# Nanobody swaps against a Burkholderia DUF2623 domain-containing protein

Target: MATKSQKPQSALDAGYEAGMQADVEPSDYDMSFFEPDYRLGFVVGHSTAESIRRASPMAAAVMAADLGPRYNVPLDVLLEQLELPDDLCGIVEEAYEPGDPDDDESEEDDLA

Starting nanobody (the binder, numbered sequentially): QVQLVETGGGLVQPGGSLKLSCAASGSFLSSYYIGWYRQAPGKQRELVATMFGDRPILSEDSVKGRFTISRDNAKNTVYLQMNSLKPEDTAVYYCNALSVKALWEVYWGQGTQVTVSS

In silico complex, binder last:
Amino acid sequence: MATKSQKPQSALDAGYEAGMQADVEPSDYDMSFFEPDYRLGFVVGHSTAESIRRASPMAAAVMAADLGPRYNVPLDVLLEQLELPDDLCGIVEEAYEPGDPDDDESEEDDLA
Amino acid sequence: QVQLVETGGGLVQPGGSLKLSCAASGSFLSSYYIGWYRQAPGKQRELVATMFGDRPILSEDSVKGRFTISRDNAKNTVYLQMNSLKPEDTAVYYCNALSVKALWEVYWGQGTQVTVSS
């Protein structure tokens, strides 16, 4: 039985590499054809590259706040992968806020 | 805490070569993006090349094929081999370490001057 020593690149790693190298952000539509792990990797990689270009962790937070919601990347896994300082996590978290406390079911309108 | 010291700058003729060194102390570099940035007179500071682990990650288009980033883990040192130097490469070259761990630390060296002129 022959086994290959070469491992396939994971979607997460492929996305990370693509995001790191990208000059231009793919459209939301184009990104929607990729696996969730690829999209997560892309946002993390592109945010990391921006922090490198700017020499600034803030730049990573700002980029992740833009792309995370646009590419439908879950907040919890995005923050876990980035490992941002707590004060910068708030920048990303604010981008995921719905903006209105009652934008879910309006059954709560009858609160006594 | 990381301290970075650049060496290897100087005056060189066009077409010449220099090798810059960035010696790090205070921490292992295995968890940092280590890179070179440069600032020419009248221009904004720009990324030249960076690496993580043993792998080059990003480099500026105008230096591709001419500049090579590398490291020596035993000496905790990162190098920039600069070949086919042009007057446009004249700048102060800075070493930078950027941690991708929870604190996202940023460290700069003091810079080393590279001057390419006849």
């Amino acid at each position: 039985m022959a086994t290959k020593s070469q491992k396939p690149q994971s979607a997460l790693d492929a996305g990370y590499e693509a995001g790191m190298q990208a000059d231009v952000e793919p459209s939301d539509y184009d990104m929607s054809f990729f696996e969730p792990d690829y999209r997560l990797g892309f946002v993390v990689g592109h945010s990391t590259a921006e922090s490198i270009r700017r020499a600034s962790p803030m730049a990573a937070a700002v980029m992740a706040a833009d792309l995370g919601p646009r590419y439908n990347v879950p907040l919890d896994v995005l923050l876990e992968q980035l490992e941002l300082p707590d004060d910068l996590c708030g920048i990303v978290e604010e981008a995921y806020e719905p903006g209105d406390p009652d934008d879910d079911e309006s059954e709560e309108d009858d609160l006594a | 805490q990381v301290q970075l010291v650049e060496t290897g700058g100087g005056l060189v003729q066009p077409g010449g070569s220099l090798k810059l060194s960035c010696a790090a102390s205070g921490s292992f570099l295995s968890s940092y993006y280590i890179g070179w940035y440069r600032q020419a007179p009248g221009k904004q500071r720009e990324l030249v090349a960076t690496m993580f682990g043993d792998r080059p990650i990003l480099s500026e288009d105008s230096v591709k094929g001419r500049f090579t980033i590398s490291r020596d883990n035993a000496k905790n040192t990162v190098y920039l081999q600069m070949n086919s130097l042009k007057p446009e490469d004249t700048a102060v070259y800075y070493c930078n370490a950027l941690s991708v761990k929870a604190l996202w630390e940023v460290y700069w060296g003091q810079g080393t001057q590279v001057t390419v002129s006849s």

All structures and effects on binding here are computed estimates, not measurements.

## p.Arg55Gly and p.Leu58Gly

Problem: In the binder's CDR2, Arg55 forms a salt bridge with target Glu17, and Leu58 packs against target Ala49 and Ile52. What if both become glycine?

Solution: The pair is predicted to be harmful. Neither glycine holds a contact, and binder Leu47 and Ile57 lose their packing on target Ile52 and Met20, respectively. Removing these side chains probably loosens the surrounding interface.

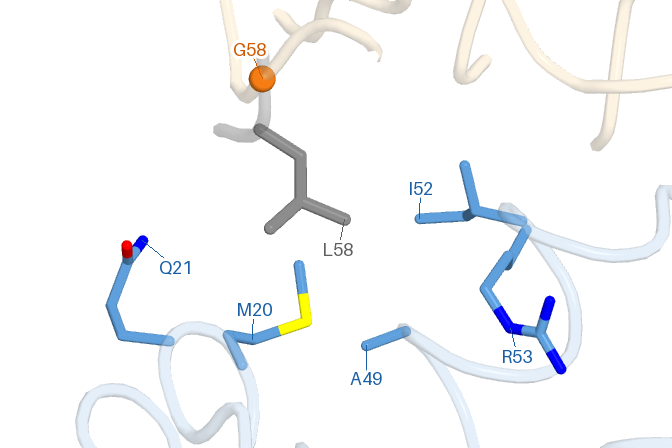
p.Leu58Gly near target Ala49 and Ile52, with the old side chain gray, the new orange and target residues blue. In every panel, a dashed line is a polar contact in that particular model; some don't hold up in repeat predictions, and the text doesn't count them.

## p.Tyr33Asp and p.Arg55Lys

Problem: Binder Tyr33, in CDR1, hydrogen-bonds to target Tyr16 and lies against Met20, Thr48 and Ile52. Can aspartate replace it while lysine takes Arg55's place opposite target Glu17?

Solution: This mutant is predicted to be very harmful, with no reliable bound arrangement. Lysine keeps the positive charge, so suspicion falls on aspartate in a largely nonpolar patch, though neither swap is isolated.

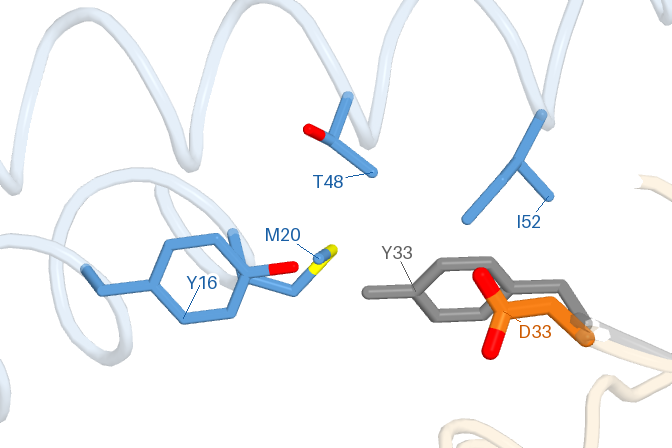
p.Tyr33Asp, overlaid on the earlier pose, near target Tyr16, Met20, Thr48 and Ile52.

## p.Ser31Phe and p.Ile34Val

Problem: Neither CDR1 residue steadily touches the target. Does changing them matter?

Solution: The swaps are predicted to be severely harmful, leaving the binder's placement uncertain. Contacts do not explain this; the loop's shape may be disturbed.

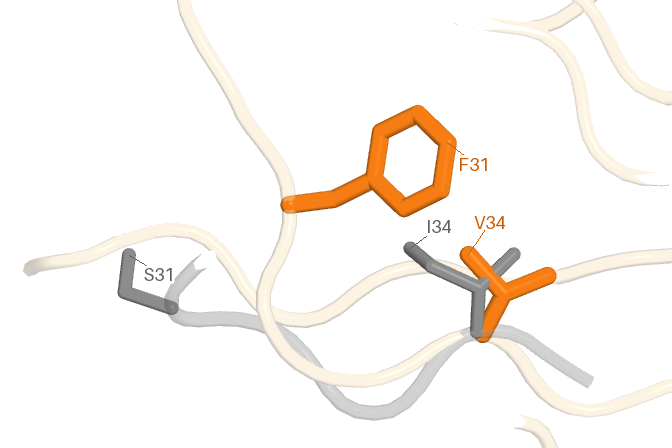
p.Ser31Phe and p.Ile34Val, overlaid on the earlier pose, with no target residue nearby.

## p.Thr50Tyr and p.Arg55Leu

Problem: Binder Thr50, in CDR2, rests on target Ile52, and binder Arg55 pairs with target Glu17. How do tyrosine and leucine compare?

Solution: They are predicted to be harmful. Tyr50 still meets target Ile52, and binder Phe52 now reaches Met20 and Ile52, but Leu55 finds no partner. The lost salt bridge may outweigh the added packing.

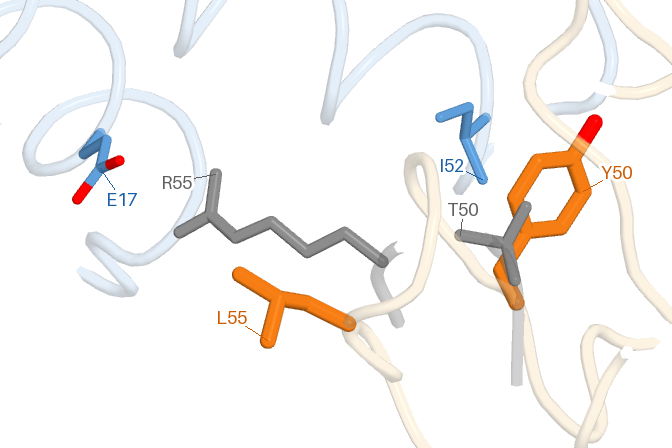
p.Thr50Tyr and p.Arg55Leu near target Glu17 and Ile52.

## p.Asn96Lys and p.Leu98Asp

Problem: In CDR3, Asn96 grazes target Ala55, while Leu98 packs against target Ser51 and Ile52. What happens when both become charged?

Solution: A very harmful effect is predicted, and no convincing complex forms. Burying charge against this mostly nonpolar surface is probably costly.

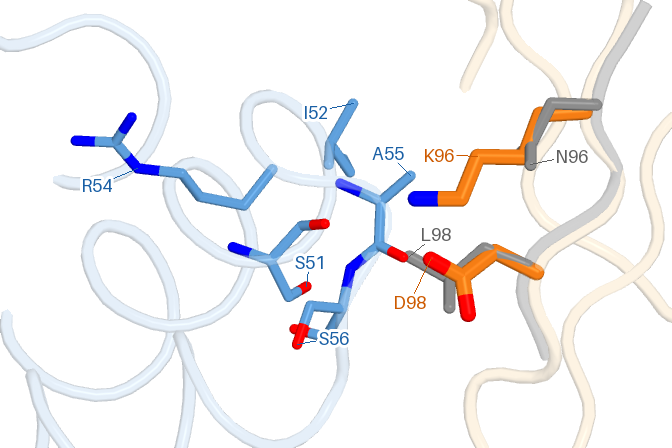
p.Asn96Lys and p.Leu98Asp, overlaid on the earlier pose, near target Ser51, Ile52 and Ala55.

## p.Leu98Gly

Problem: What if binder Leu98, against target Ser51 and Ile52, simply loses its side chain?

Solution: This alone is predicted to be very harmful, again without a dependable placement. Glycine adds no charge, so the leucine's hydrophobic bulk itself appears important.

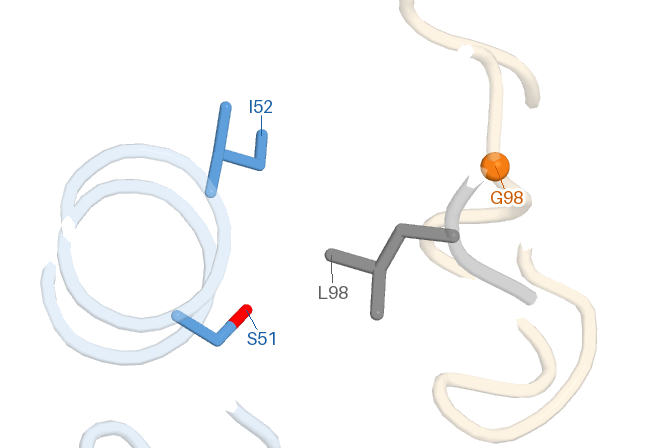
p.Leu98Gly near target Ser51 and Ile52.

## p.Tyr33Arg and p.Ile57Arg

Problem: Binder Tyr33 contacts target Tyr16, Met20, Thr48 and Ile52. Binder Ile57, in CDR2, packs on Met20 and hydrogen-bonds through its backbone to Gln21. Can arginines serve?

Solution: The mutant is predicted to be severely harmful and docks unconvincingly. Although the target is acidic overall, this patch likely prefers uncharged side chains.

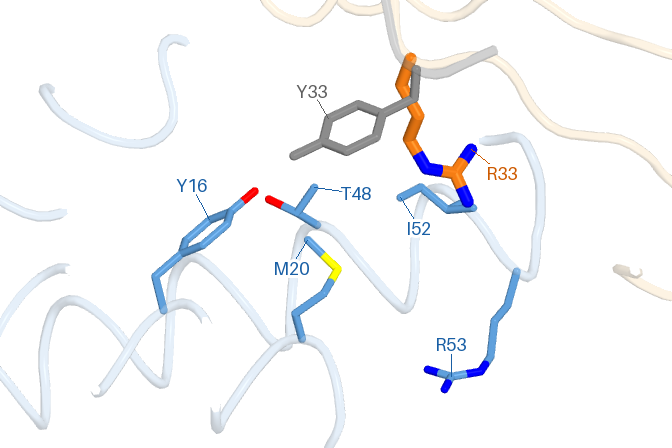
p.Tyr33Arg, overlaid on the earlier pose, near target Tyr16, Met20, Thr48 and Ile52.

## p.Leu103Gly and p.Val106Phe

Problem: In CDR3, Leu103 brushes target Pro85, and Val106 sits on target Pro57. What follows from shrinking one and enlarging the other?

Solution: The combination is predicted to be helpful and becomes the current lead. Phe106 covers target Ala55, Ser56 and Pro57, while Gly103 skims Glu83 and Pro85. Binder Trp104 gains packing on target Thr48 but loses its hydrogen bond to the Glu83 backbone. Broader coverage at 106 may help, as may flexibility at 103.

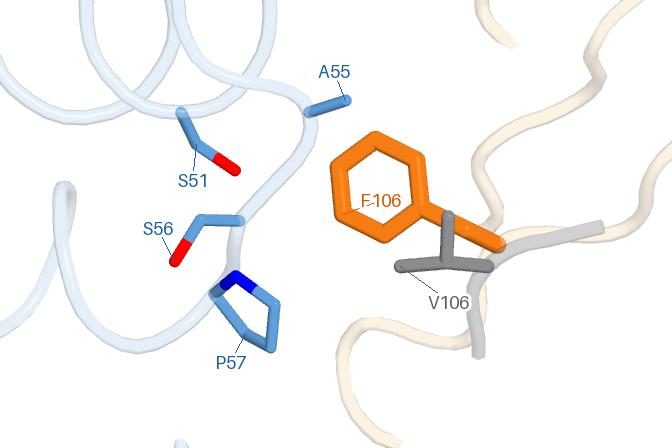
p.Val106Phe near target Ala55, Ser56 and Pro57.

## p.Leu58Asn and p.Gly103Pro

Problem: Binder Leu58 contacts target Ala49 and Ile52, and Gly103 lightly touches target Glu83 and Pro85. How do asparagine and proline fare?

Solution: They are predicted to be very harmful, yielding no trustworthy arrangement. Asparagine may forfeit hydrophobic packing, proline may distort CDR3, or both.

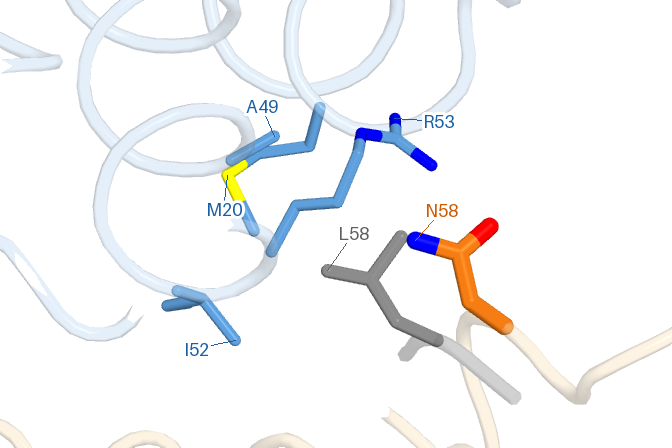
p.Leu58Asn near target Met20, Ala49 and Ile52.

## p.Leu58Lys

Problem: Can lysine replace binder Leu58 against target Ala49 and Ile52?

Solution: The swap is predicted to be harmful. Lys58 instead forms a salt bridge with target Asp23 and a hydrogen bond to the Ala22 backbone, and binder Tyr37 gains packing on Ile52. These gains apparently cannot repay the leucine's lost packing.

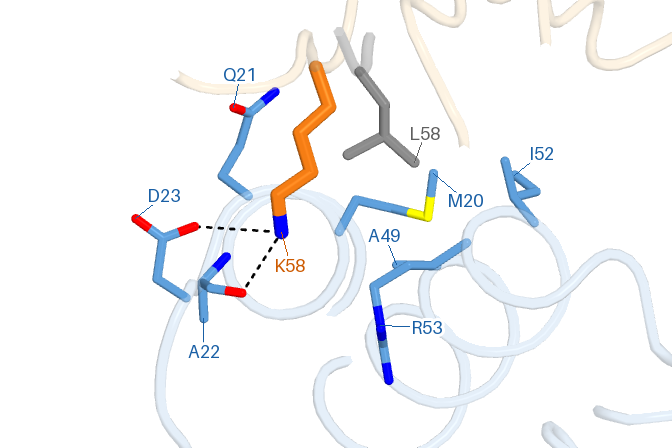
p.Leu58Lys near target Ala22, Asp23, Ala49 and Ile52.

## p.Phe52Val and p.Pro56Ile

Problem: Binder Phe52 and Pro56, in CDR2, lack steady target contacts. Are they replaceable?

Solution: Changing both is predicted to be harmful. The replacements also make no steady contact, so the cause is unclear, perhaps altered loop shape.

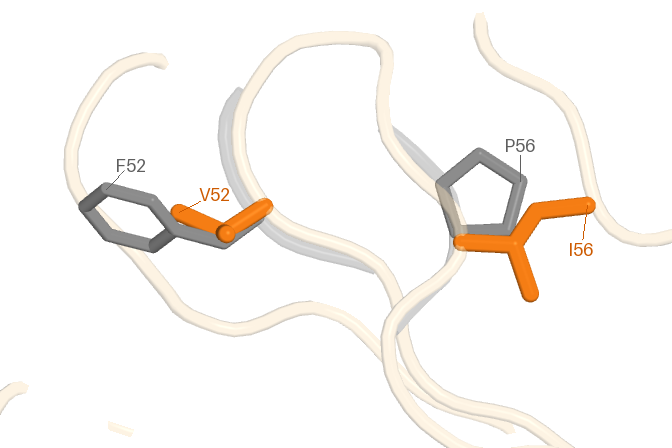
p.Phe52Val and p.Pro56Ile, with no target residue nearby.

## p.Phe106Met

Problem: Binder Phe106 spans target Ala55, Ser56 and Pro57. What does methionine do there?

Solution: It is predicted to be harmless, with no clear gain, so Phe106 stays. Methionine covers the same residues, suggesting that a large nonpolar side chain suffices without a ring.

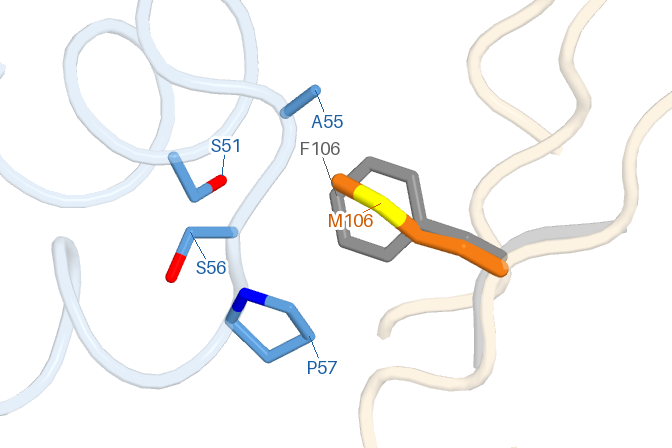
p.Phe106Met near target Ala55, Ser56 and Pro57.

## p.Glu105Thr

Problem: Binder Glu105, in CDR3, has no steady target partner. What does threonine change?

Solution: This swap is predicted to be helpful, and the mutant becomes the current lead. Thr105 makes no steady contact either, but neighboring Trp104 gains packing on target Leu82, while binder Tyr33 loses Met20. Removing a negative charge may ease repulsion from the acidic target or let the loop settle.

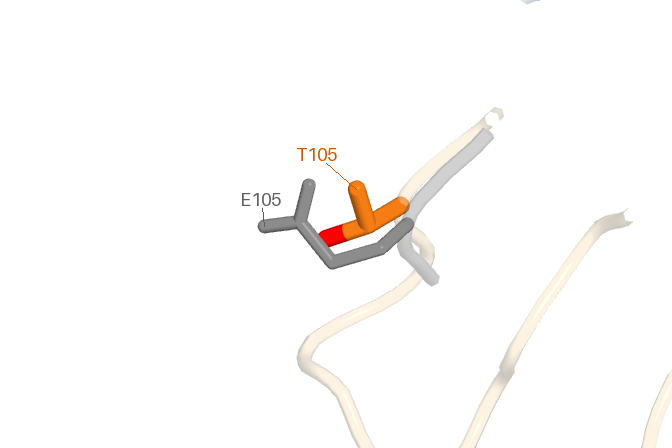
p.Glu105Thr, with no target residue nearby.

## p.Lys101Arg

Problem: Binder Lys101, in CDR3, just reaches target Glu83. Does arginine differ?

Solution: The predicted effect is neutral, and the current lead keeps lysine. Arginine offers the same charge and the same glancing contact, probably explaining the tie.

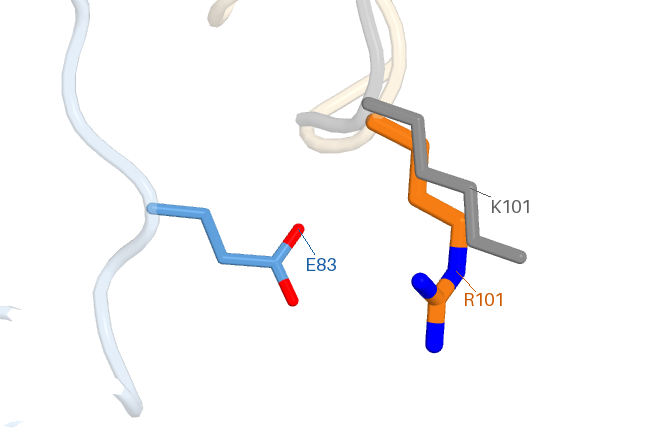
p.Lys101Arg near target Glu83.

## p.Pro56Ile and p.Leu58Lys

Problem: In the current lead, Pro56 has no steady partner, and Leu58 packs against target Met20, Ala49 and Ile52. What if both change?

Solution: Together they are predicted to be harmful. Lys58 bonds to target Asp23 and the Met20 backbone, binder Tyr33 regains Met20, and Ile56 stays unengaged. Losing the leucine's packing is a plausible cause.

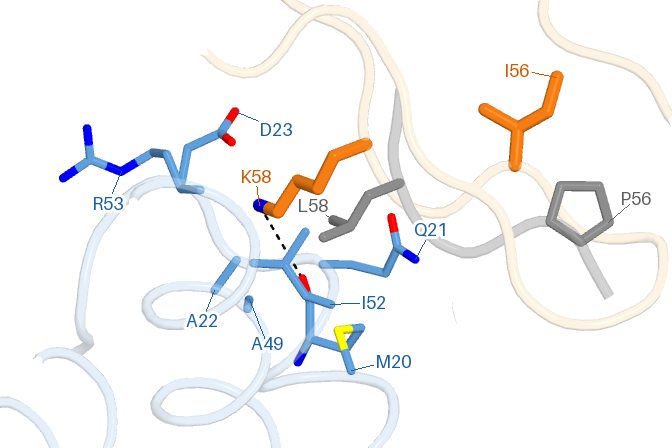
p.Pro56Ile and p.Leu58Lys near target Met20, Asp23, Ala49 and Ile52.

## p.Leu58Lys with Pro56 retained

Problem: What if only binder Leu58, against target Met20, Ala49 and Ile52, changes in the current lead?

Solution: Lysine is again predicted to be harmful. Its salt bridge to target Asp23, probably exposed to water, seems worth less than the leucine's nonpolar contacts.

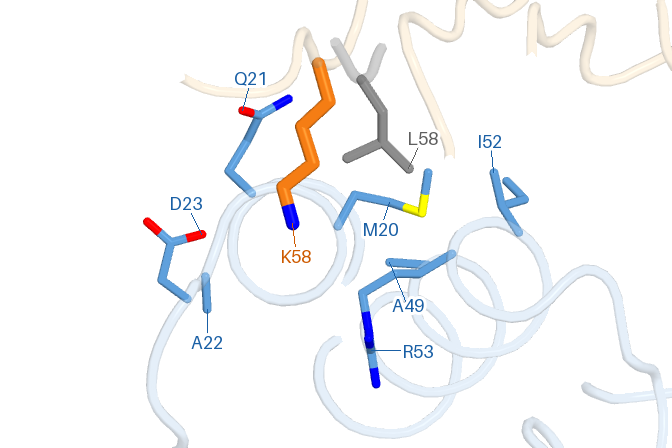
p.Leu58Lys near target Met20, Asp23, Ala49 and Ile52.

## p.Phe52Val and p.Ala102Gly

Problem: Neither binder Phe52 nor CDR3's Ala102 steadily contacts the target. What does trimming them do?

Solution: It is predicted to be harmful, although binder Tyr33 recovers target Met20. Neither replacement engages the target, so contacts offer no explanation. Both mutants carrying Val52 fall behind, hinting that phenylalanine supports CDR2.

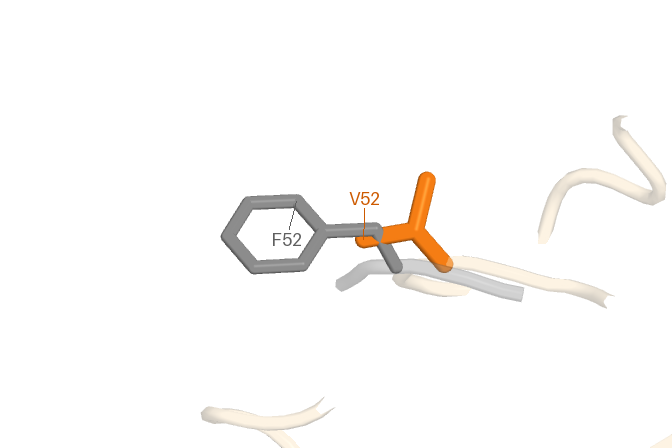
p.Phe52Val, with no target residue nearby.

## p.Ser31Phe

Problem: Binder Ser31 makes no steady target contact. How does phenylalanine fare alone?

Solution: The prediction is that it is harmful. Phe31 finds no partner, and binder Tyr37 loses its packing on target Ala55, possibly through a small shift in docking.

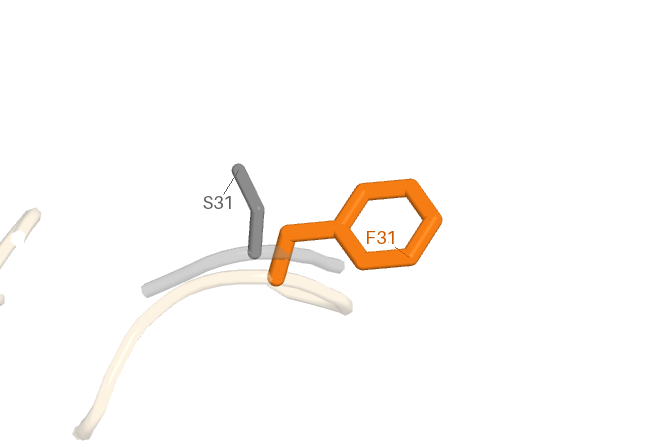
p.Ser31Phe, with no target residue nearby.

## What this target wants

The best design carries p.Leu103Gly, p.Glu105Thr and p.Val106Phe. It is predicted to be a large improvement on the start, with moderate confidence in its interface.

Final sequence: QVQLVETGGGLVQPGGSLKLSCAASGSFLSSYYIGWYRQAPGKQRELVATMFGDRPILSEDSVKGRFTISRDNAKNTVYLQMNSLKPEDTAVYYCNALSVKAGWTFYWGQGTQVTVSS

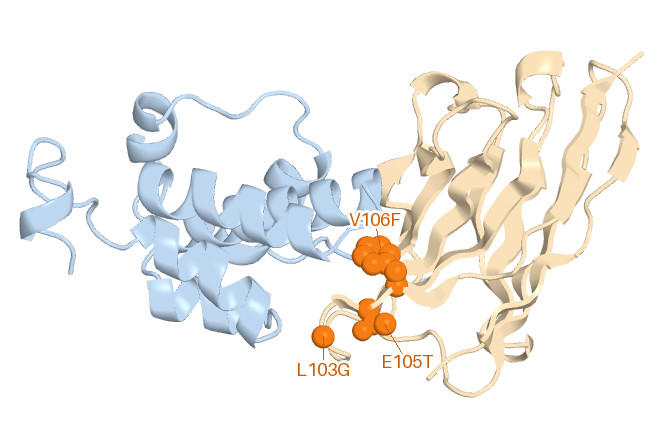
The final complex, with the target pale blue, the binder pale orange and changed side chains as orange spheres.

The predictions favor a largely nonpolar grip around target Ile52, supplied by binder Tyr33, Leu47, Thr50, Leu58 and Leu98, with Tyr37 hydrogen-bonding to its backbone. Leucine at 58 and 98 has the most direct support. At the edge, they favor keeping binder Ile57 against target Met20 and Arg55 paired with Glu17, though these change only alongside other swaps.

Binder Trp104, never swapped, makes broad contact with target Thr48, Ser51, Pro57, Ala60 and the stretch from Leu82 to Pro85. Around it, the predictions favor glycine at 103, uncharged threonine at 105, and phenylalanine or methionine at 106 to cover target Ala55 through Pro57.

They disfavor placing charges in the nonpolar center, stripping its side chains, or trading its packing for a salt bridge. Binder residues without steady contacts, such as Ser31 and probably Phe52, also call for caution.